The target was a coil containing protein from unclassified Caudoviricetes.

Target sequence, possibly one domain of the protein: MKKKGKTPEALKNRPTITERILPYYQGWNLLDTRRQFNDTGAQPSSISDILEVGRLLIGTETDDLYDFCSIYVIVEAAVLKELAEERKREIEKAKRKQKHG

Starting nanobody (VHH), numbered sequentially along the chain: QVQLVESGGGSVQAGGSLRLSCAASGTQIIIMLVGWFRQAPGKEREGVAALIPVAETKYYADSVKGRFTVSLDNAKNTVYLQMNSLKPEDTALYYCAAADPSRAGTPDPGYYDYWGQGTQVTVSA

Predicted structure:
């Protein structure tokens, strides 16, 4: 942001720390709408889809886009793993409930 | 129910150090997007640092870069903010916050889903 531009309305609220991590949250919201599933659960997004979303959210700067895609892959893998573990816990809970009731 | 609890605040003289803790329960903090915020009297809340724990990616506000460090202790489900070379300008109520990226349809982009109650940091000249 330019020194003289500190007062314009668009620059008044300088990019926050929240804005630095926001693309990963937005990426999930966009990519999850196309999520495929099989018997083992939710599948990861394709690299081509992640790139398309990255261009939308980050732009075309090569280093920034590379960082987005590489970090998003890691975030998505961790989230999908946790959701799969939650699903396993819910299935086991339901089996115990049927067994007793 | 996710809860975040800050601790480690206190009073210190300029040049001193403090380590803040943000202990999470009801979730695994490693899969969240984590932020540290502060609010001084009469000022708007500002972001201080952010961590994407699973990717070990860290961001800092310019005013604290080189002085503050975020880290994760996954075994304790806790995120830390190490604050070195403290200045009177760092005096504020410090909050940790977390967003769950898997919660499609959550409130406004950039809004953290969970907030701690805050811990006070006071730095004397």
């Amino acid at each position: 942001m330019k020194k003289k531009g500190k007062t314009p309305e668009a620059l008044k609220n300088r990019p926050t720390i929240t804005e630095r991590i926001l693309p990963y949250y937005q990426g999930w919201n966009l990519l999850d709408t196309r999520r495929q599933f099989n018997d083992t659960g939710a599948q990861p997004s394709s690299i081509s889809d992640i790139l398309e979303v990255g261009r939308l959210l980050i732009g075309t700067e090569t280093d920034d886009l590379y960082d987005f895609c590489s970090i998003y892959v890691i975030v998505e893998a961790a989230v999908l793993k946790e959701l799969a573990e939650e699903r396993k816990r819910e299935i086991e809970k339901a089996k115990r409930k049927q067994k007793h009731g | 129910q996710v809860q975040l609890v800050e601790s480690g605040g206190g009073s210190v003289q300029a040049g001193g150090s403090l380590r803040l803790s943000c202990a999470a329960s009801g979730t695994q903090i490693i899969i969240m997007l984590v932020g540290w915020f502060r609010q001084a009297p009469g000022k708007e809340r500002e972001g201080v640092a952010a961590l994407i724990p699973v990717a070990e990616t860290k961001y800092y506000a310019d005013s604290v870069k080189g002085r503050f460090t975020v880290s994760l202790d996954n075994a304790k489900n806790t995120v830390y903010l190490q604050m070195n070379s403290l200045k009177p300008e760092d005096t504020a109520l410090y909050y940790c916050a977390a967003a769950d990226p898997s919660r499609a349809g959550t409130p406004d982009p950039g809004y953290y889903d969970y907030w701690g109650q805050g811990t006070q940091v006071t730095v004397s000249a």

All structures and binding effects reported here were computed, not measured.

## Trial 1

For Q28→S/P101→F/Y111→N, the model expected binding to rise over the starting design. In the binder's CDR3, P101 had made a backbone hydrogen bond to target W28 and packed against target V75. F101 kept both and added packing against target Y25, W28 and V79, suggesting that the larger ring filled a hydrophobic patch. S28 in CDR1 made no stable contact, and N111 in CDR3 only grazed the target. F101 was the likeliest contributor, although it was not tested alone. All three mutations were carried forward as the running best.

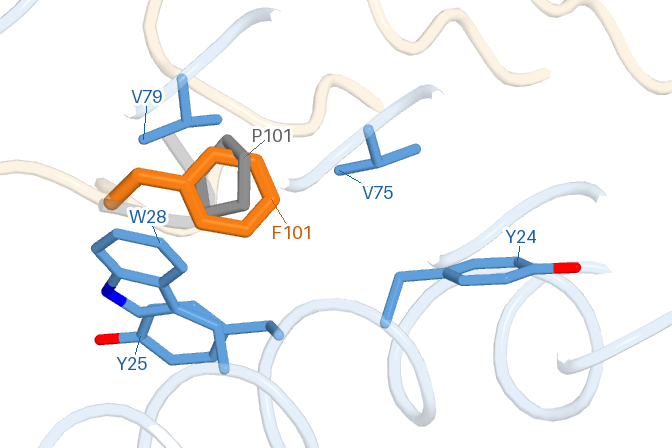
P101→F beside target Y24, Y25, W28, V75 and V79, with the old side chain gray, the new one orange and target residues blue. The close-ups each come from a single predicted structure, whose polar contacts are dashed; the discussion ignores those that don't recur across predictions.

## Trial 2

The V54→I/D100→F variant was predicted to perform far worse than the running best, and no reliable complex emerged. V54 in CDR2 had rested against target A78, while D100 in CDR3 had only brushed target Y25. Both replacements added bulk and may have crowded the interface. Neither was kept.

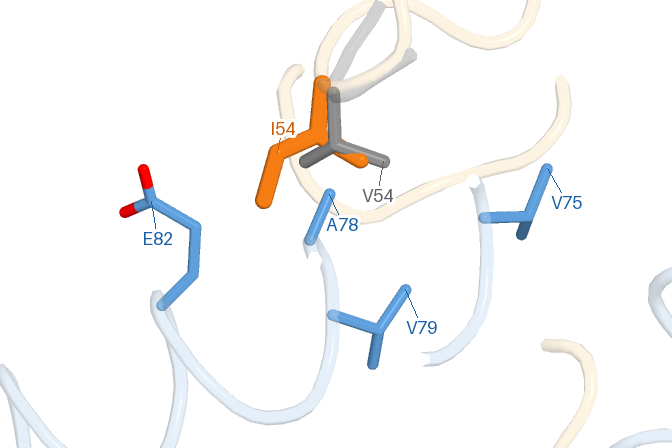
V54→I, overlaid on the earlier pose, near target V75, A78, V79 and E82.

## Trial 3

Versus the running best, I52→Y/R103→T/Y112→N was probably a much weaker binder, with no dependable pose. In CDR2, I52 had packed against target Y24. In CDR3, R103 had been marginal, whereas Y112 had hydrogen-bonded to target T18 and lain against T18, I21 and L22. The cause could not be assigned to one mutation, and all were discarded.

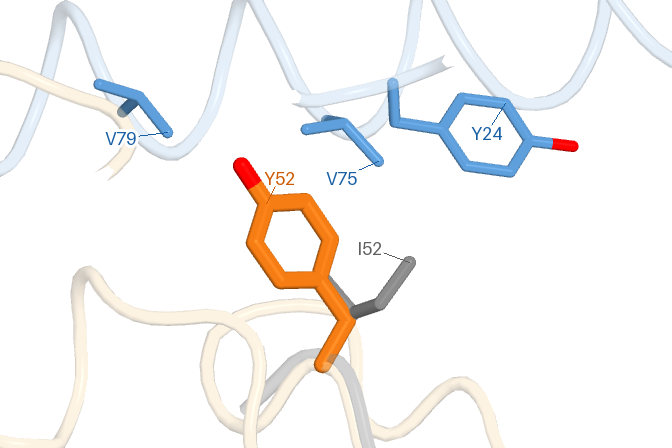
I52→Y, overlaid on the earlier pose, near target Y24, V75 and V79.

## Trial 4

With A50→V/I52→V/Y112→F, predicted binding went down sharply. V50 in CDR2 extended its contact from target I21 to I17 and T18, but the shorter V52 no longer packed against target Y24. F112, lacking a hydroxyl, lost the hydrogen bond to target T18 and also left L22. Binder D113 lost its hydrogen bond to target Y25. New packing elsewhere apparently did not offset these losses, and the variant was dropped.

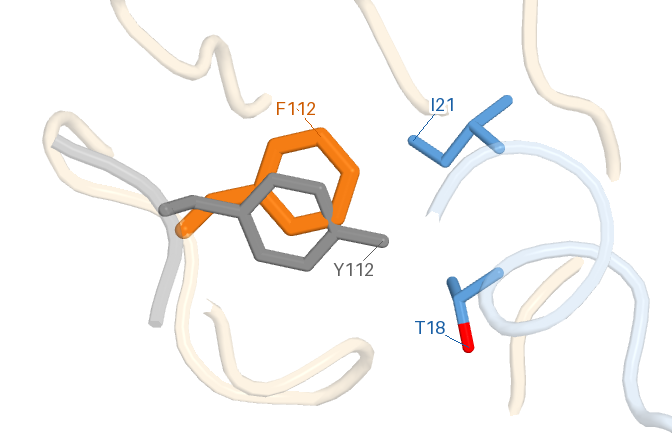
Y112→F near target T18 and I21, with the old binder overlaid on the new pose.

## Trial 5

For I31→F/L33→N/R103→M, the model expected binding to fall steeply and could not place the binder reliably. In CDR1, I31 had packed against target E82, and L33 against target I21 and Y25. A polar asparagine plausibly suited that hydrophobic surface poorly, although the other two mutations could also have contributed. The running best stood.

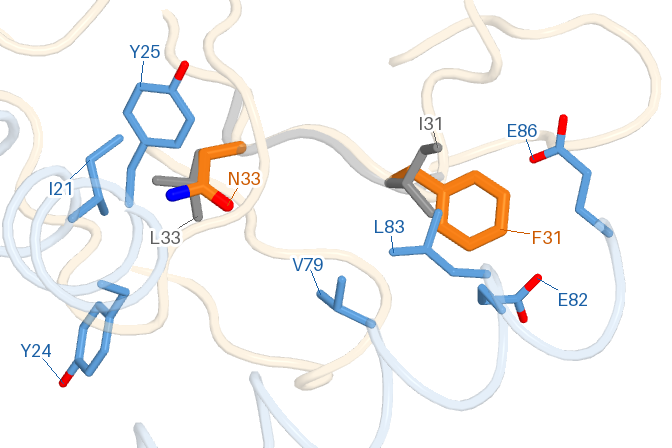
I31→F and L33→N, overlaid on the earlier pose, near target I21, Y24, Y25, V79, E82, L83 and E86.

## Trial 6

Against the target, I52→S/Y59→M was predicted to do far worse than the running best, again without a credible pose. Both mutations lay in CDR2. Serine offered little to replace the packing of I52 against target Y24, and methionine removed the ring that had covered target R20 and I21. Neither was retained.

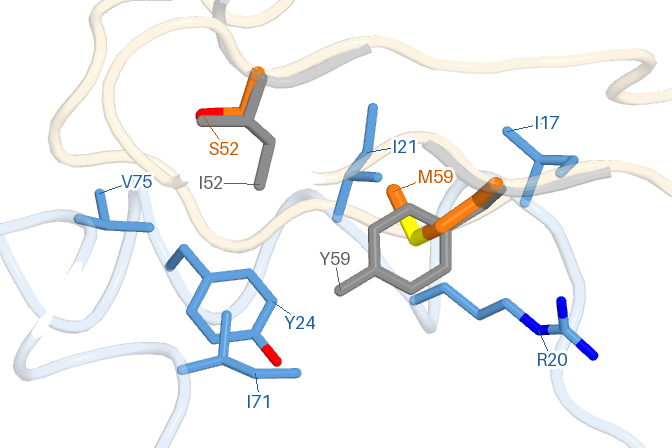
Y59→M and I52→S, overlaid on the earlier pose, near target I17, R20, I21, Y24, I71 and V75.

## Trial 7

Versus the running best, F101→L/Y112→G/D113→H was probably an equally good binder. L101 preserved the backbone hydrogen bond and the packing against target Y25, W28 and V79, losing only V75. H113 in CDR3 hydrogen-bonded to target Y25 as aspartate had. G112 gave up all of the tyrosine's contacts, so Y112 appeared dispensable in this combination, and its replacement alone might not explain trials 3 and 4. The running best was unchanged.

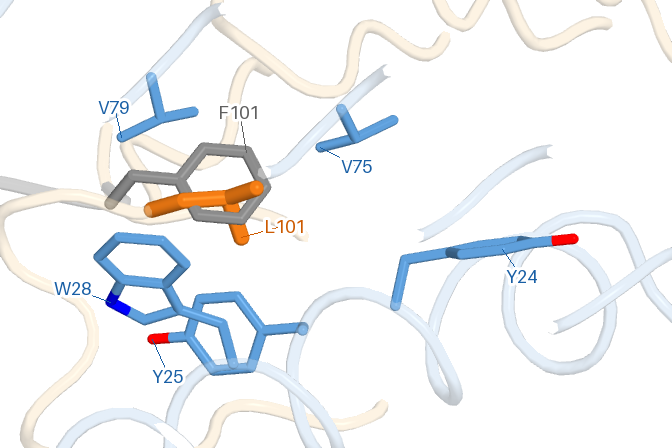
F101→L near target Y24, Y25, W28, V75 and V79.

## Trial 8

With I30→L/G35→Y/Y59→L, computed binding went down. In CDR1, L30 still packed against target E82, and Y35 reached target T18 and I21, where glycine had hardly made contact. L59 remained against target R20 and I21. Binder Y112, however, lost its packing against target T18 and L22, perhaps displaced by the new ring. Given trial 7, that loss was an incomplete explanation. The mutations were not adopted.

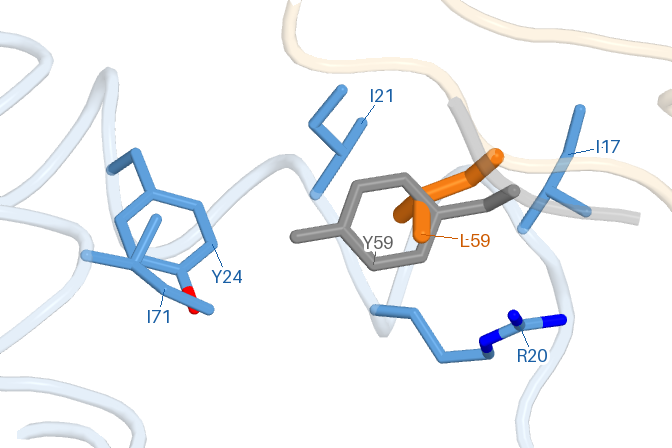
Y59→L near target I17, R20, I21, Y24 and I71.

## Trial 9

For F101→Y/R103→H, the model expected a large fall in binding and gave no trustworthy pose. Tyrosine added a hydroxyl where F101 had sat among target Y25, W28, V75 and V79, and burying a polar group there may have been costly. R103 had only grazed target Y25, but its replacement could not be excluded as a cause. Both mutations were set aside.

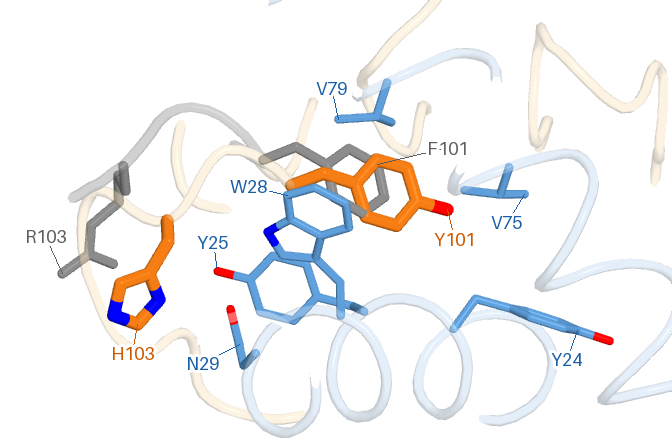
F101→Y and R103→H near target Y24, Y25, W28, N29, V75 and V79.

## Trial 10

The A55→I/F101→L/P107→Y variant performed far worse than the running best in the prediction, with no convincing complex. Because L101 had been tolerated in trial 7, the other mutations were the likelier causes. A55 in CDR2 had lain against target V75, possibly leaving no room for isoleucine. P107 had made no stable contact but may have shaped CDR3. None was carried forward.

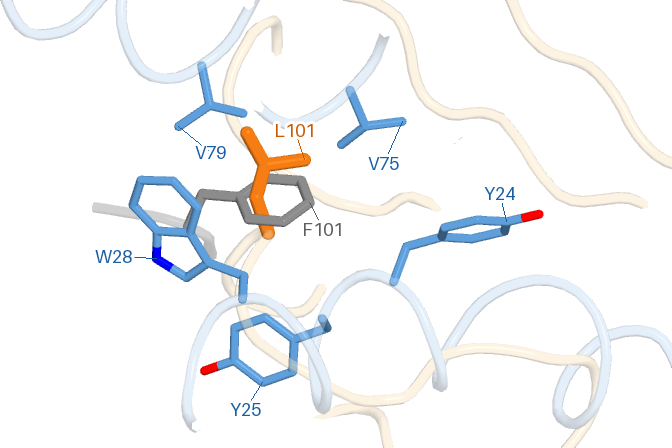
F101→L, overlaid on the earlier pose, near target Y24, Y25, W28, V75 and V79.

## Trial 11

Versus the running best, I31→M/P107→D was probably far weaker, and its pose was unresolved. Methionine replaced the branched side chain that had met target E82, and aspartate replaced a rigid proline with a charged, more flexible residue. The old contacts were too sparse to explain so large an effect. The variant was discarded.

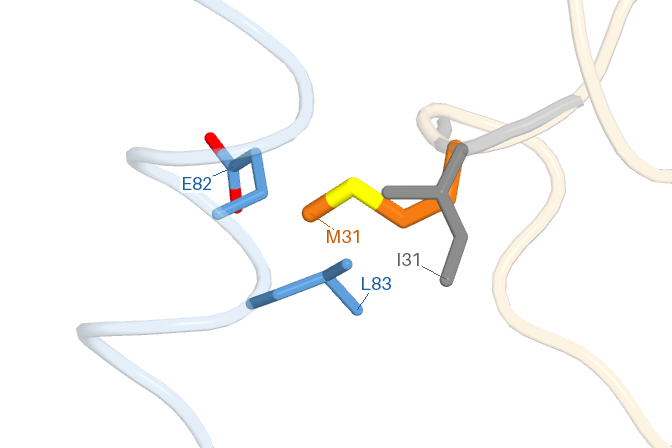
I31→M, overlaid on the earlier pose, near target E82 and L83.

## Trial 12

With I31→E/F101→Y, predicted binding dropped steeply, and no reliable pose was found. Glutamate put a negative charge at a position that had touched the acidic target E82, while tyrosine again brought a hydroxyl to the hydrophobic patch. Charge repulsion could not be the whole account of position 31, since variants with uncharged replacements had also fared badly. Neither mutation was kept.

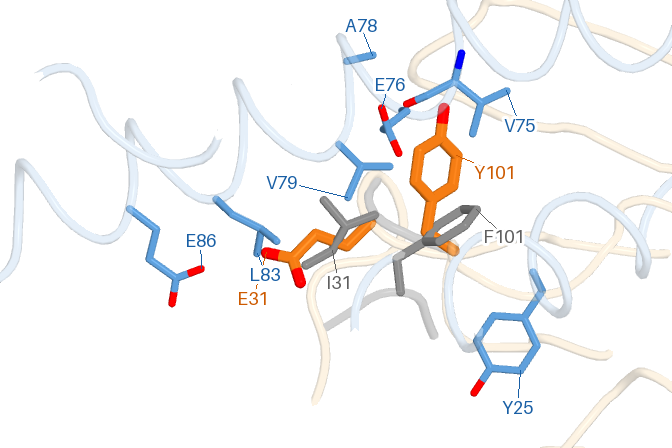
F101→Y and I31→E, overlaid on the earlier pose, near target Y25, V75, E76, A78, V79, L83 and E86.

## Trial 13

For V54→F/Y112→Q, the model expected binding to fall sharply, with no dependable placement. Glutamine removed the ring lying against target T18, I21 and L22, but even glycine had been tolerated there in trial 7. The likelier problem was bulk at binder position 54, opposite target A78, consistent with trial 2. The running best remained.

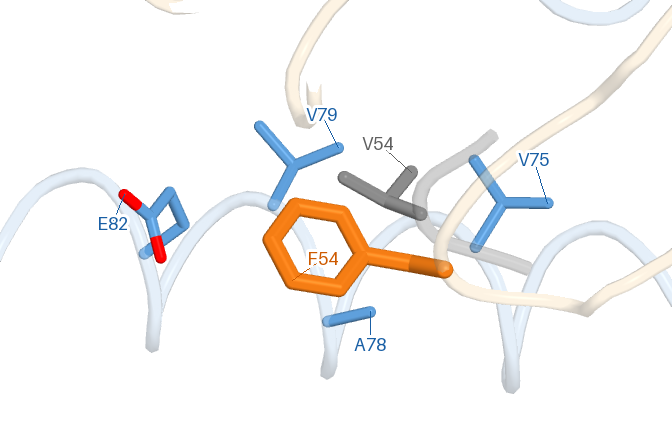
V54→F near target V75, A78, V79 and E82.

## Trial 14

Against the target, A99→F/G110→V was predicted to perform better than the running best. In CDR3, A99 had packed only against target Y25, whereas F99 also reached I21 and L22. V110 made no stable contact. Binder Y112 released target L22, while S28, I31 and L33 gained contacts with target E82, V79 and Y24, respectively. Fuller coverage of the hydrophobic helix face by F99 was a plausible explanation, though not an isolated one. Both mutations entered the running best.

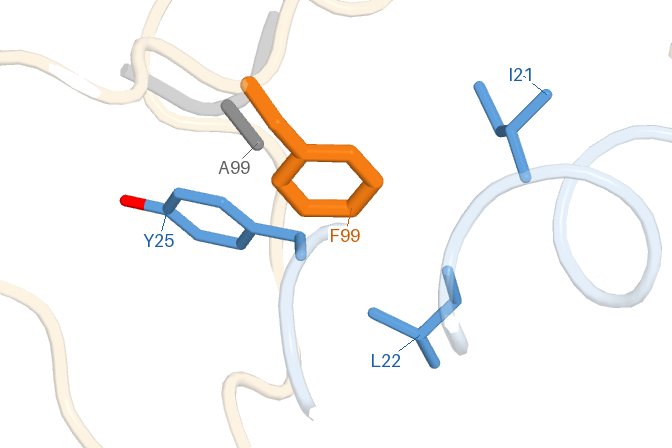
A99→F near target I21, L22 and Y25.

## Trial 15

Versus the running best, L33→H/G35→D/A50→N was probably a much weaker binder. H33 kept target I21 but lost Y24 and Y25. N50 only skimmed target T18 and I21, where alanine had packed against I21, and D35 hardly reached T18. Binder D100 and Y112 also lost their hydrogen bonds to target Y25 and T18, respectively. Polar groups around target I21 seemed poorly accommodated, and the variant was dropped.

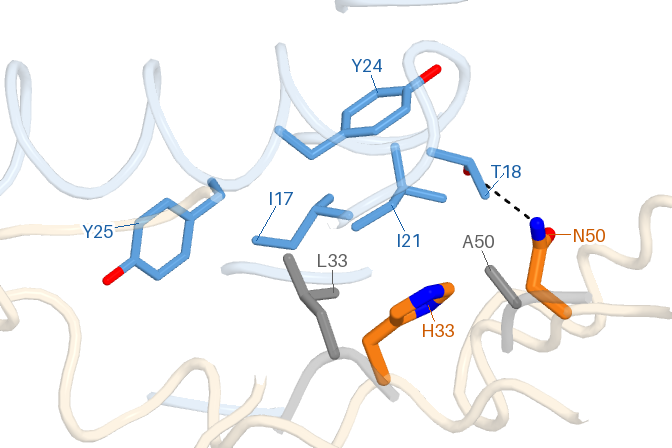
L33→H and A50→N near target I17, T18, I21, Y24 and Y25.

## Trial 16

With I29→S/V54→A/G105→K, predicted binding went up. K105 in CDR3 packed against target Y25 and N29, which glycine had only brushed. A54 gave up valine's packing against target V75 and A78, and S29 in CDR1 came lightly against target E82, L83 and E86. The CDR1 contacts shifted: T27 gained a hydrogen bond to target E86 and M32 packed against A78 and V79, while I31 lost V79 and E82. The smaller side chains may have let this loop settle differently, but no mutation could be credited alone. All three were carried forward.

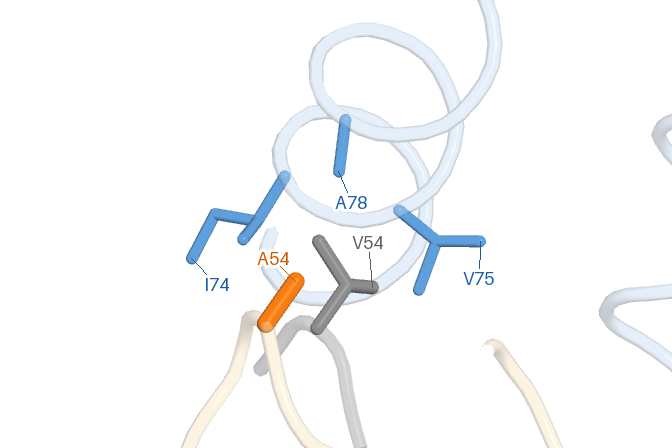
V54→A near target I74, V75 and A78.

## Trial 17

For Y59→W/D100→Y, the model expected a large decline in binding. W59 retained target R20 and I21 and added Y24, but Y100 lost the backbone hydrogen bond to target Y25. Binder T27 and S28 lost their hydrogen bonds to target E86 and E82, and L33 left target Y25. A new salt bridge from binder R103 to target D32 apparently did not compensate. Neither mutation was adopted.

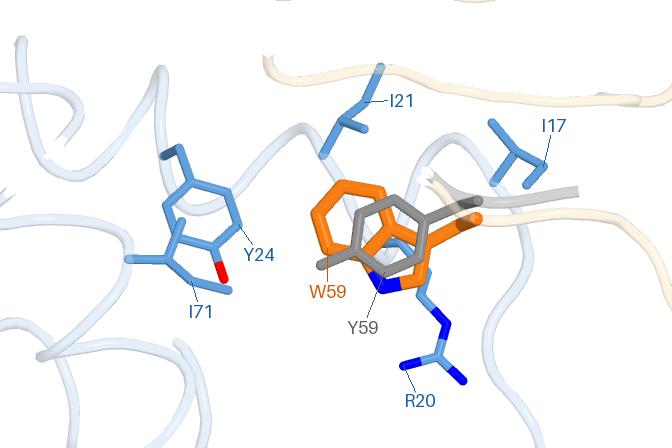
Y59→W near target I17, R20, I21, Y24 and I71.

## Trial 18

The Y59→T/F101→M variant was predicted to perform worse than the running best. T59 hydrogen-bonded to target R20 but no longer covered I21. M101 lost target V75, as leucine had without penalty in trial 7, which pointed tentatively to position 59. The salt bridge between framework D62 and target R14 also disappeared. The running best was retained.

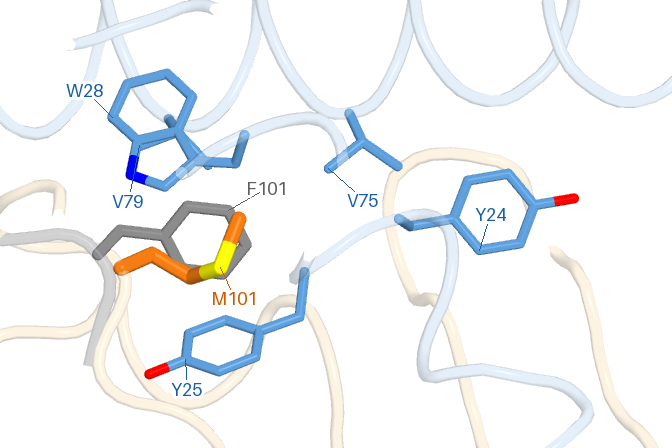
F101→M near target Y24, Y25, W28, V75 and V79.

## Final design

The best design overall came from trial 16 and carried Q28→S/I29→S/V54→A/A99→F/P101→F/G105→K/G110→V/Y111→N. It was predicted to bind far better than the starting design, with a confidently modelled interface.

Final sequence: QVQLVESGGGSVQAGGSLRLSCAASGTSSIIMLVGWFRQAPGKEREGVAALIPAAETKYYADSVKGRFTVSLDNAKNTVYLQMNSLKPEDTALYYCAAFDFSRAKTPDPVNYDYWGQGTQVTVSA

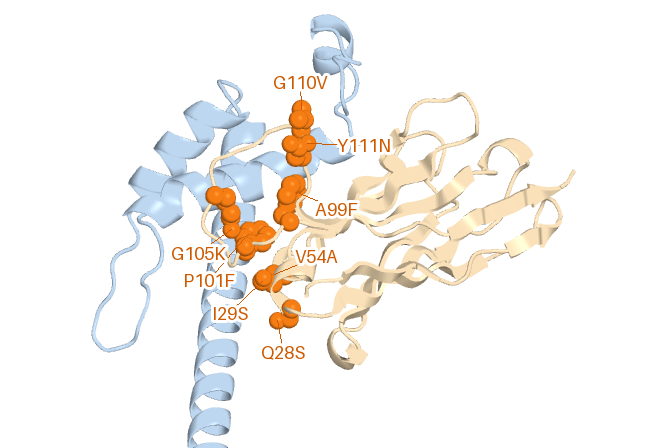
The final complex, with the target pale blue, the binder pale orange and side chains that differ from the start as orange spheres.

## What the predictions favored

The predictions favored hydrophobic coverage of two helical surfaces on the target, one bearing I21, L22, Y24, Y25 and W28, the other I71, I74, V75, A78 and V79. Binder F99 and F101 supplied aromatic packing, with leucine tolerated at 101 in one combination. Aliphatic L33, I52 and M32 completed this core, and Y59 covered target R20 and I21. Small residues suited positions 35, 50, 54 and 55, while the long side chain of K105 reached target Y25 and N29.

Polar contacts surrounded the core. Binder T27 and S28 hydrogen-bonded to target E86 and E82, D62 paired with target R14, and D113 hydrogen-bonded to target Y25. The backbones of D100 and F101 bonded to target Y25 and W28. Y112 bonded to target T18 but appeared less essential.

The predictions argued against polar residues at binder position 33, added bulk at 35, 50, 54 or 55, aromatic residues at 100 and tyrosine at 101. Every variant that replaced I31, I52, Y59, R103 or P107 also had weaker predicted binding. Because mutations were always tested in combination, these preferences remained inferences.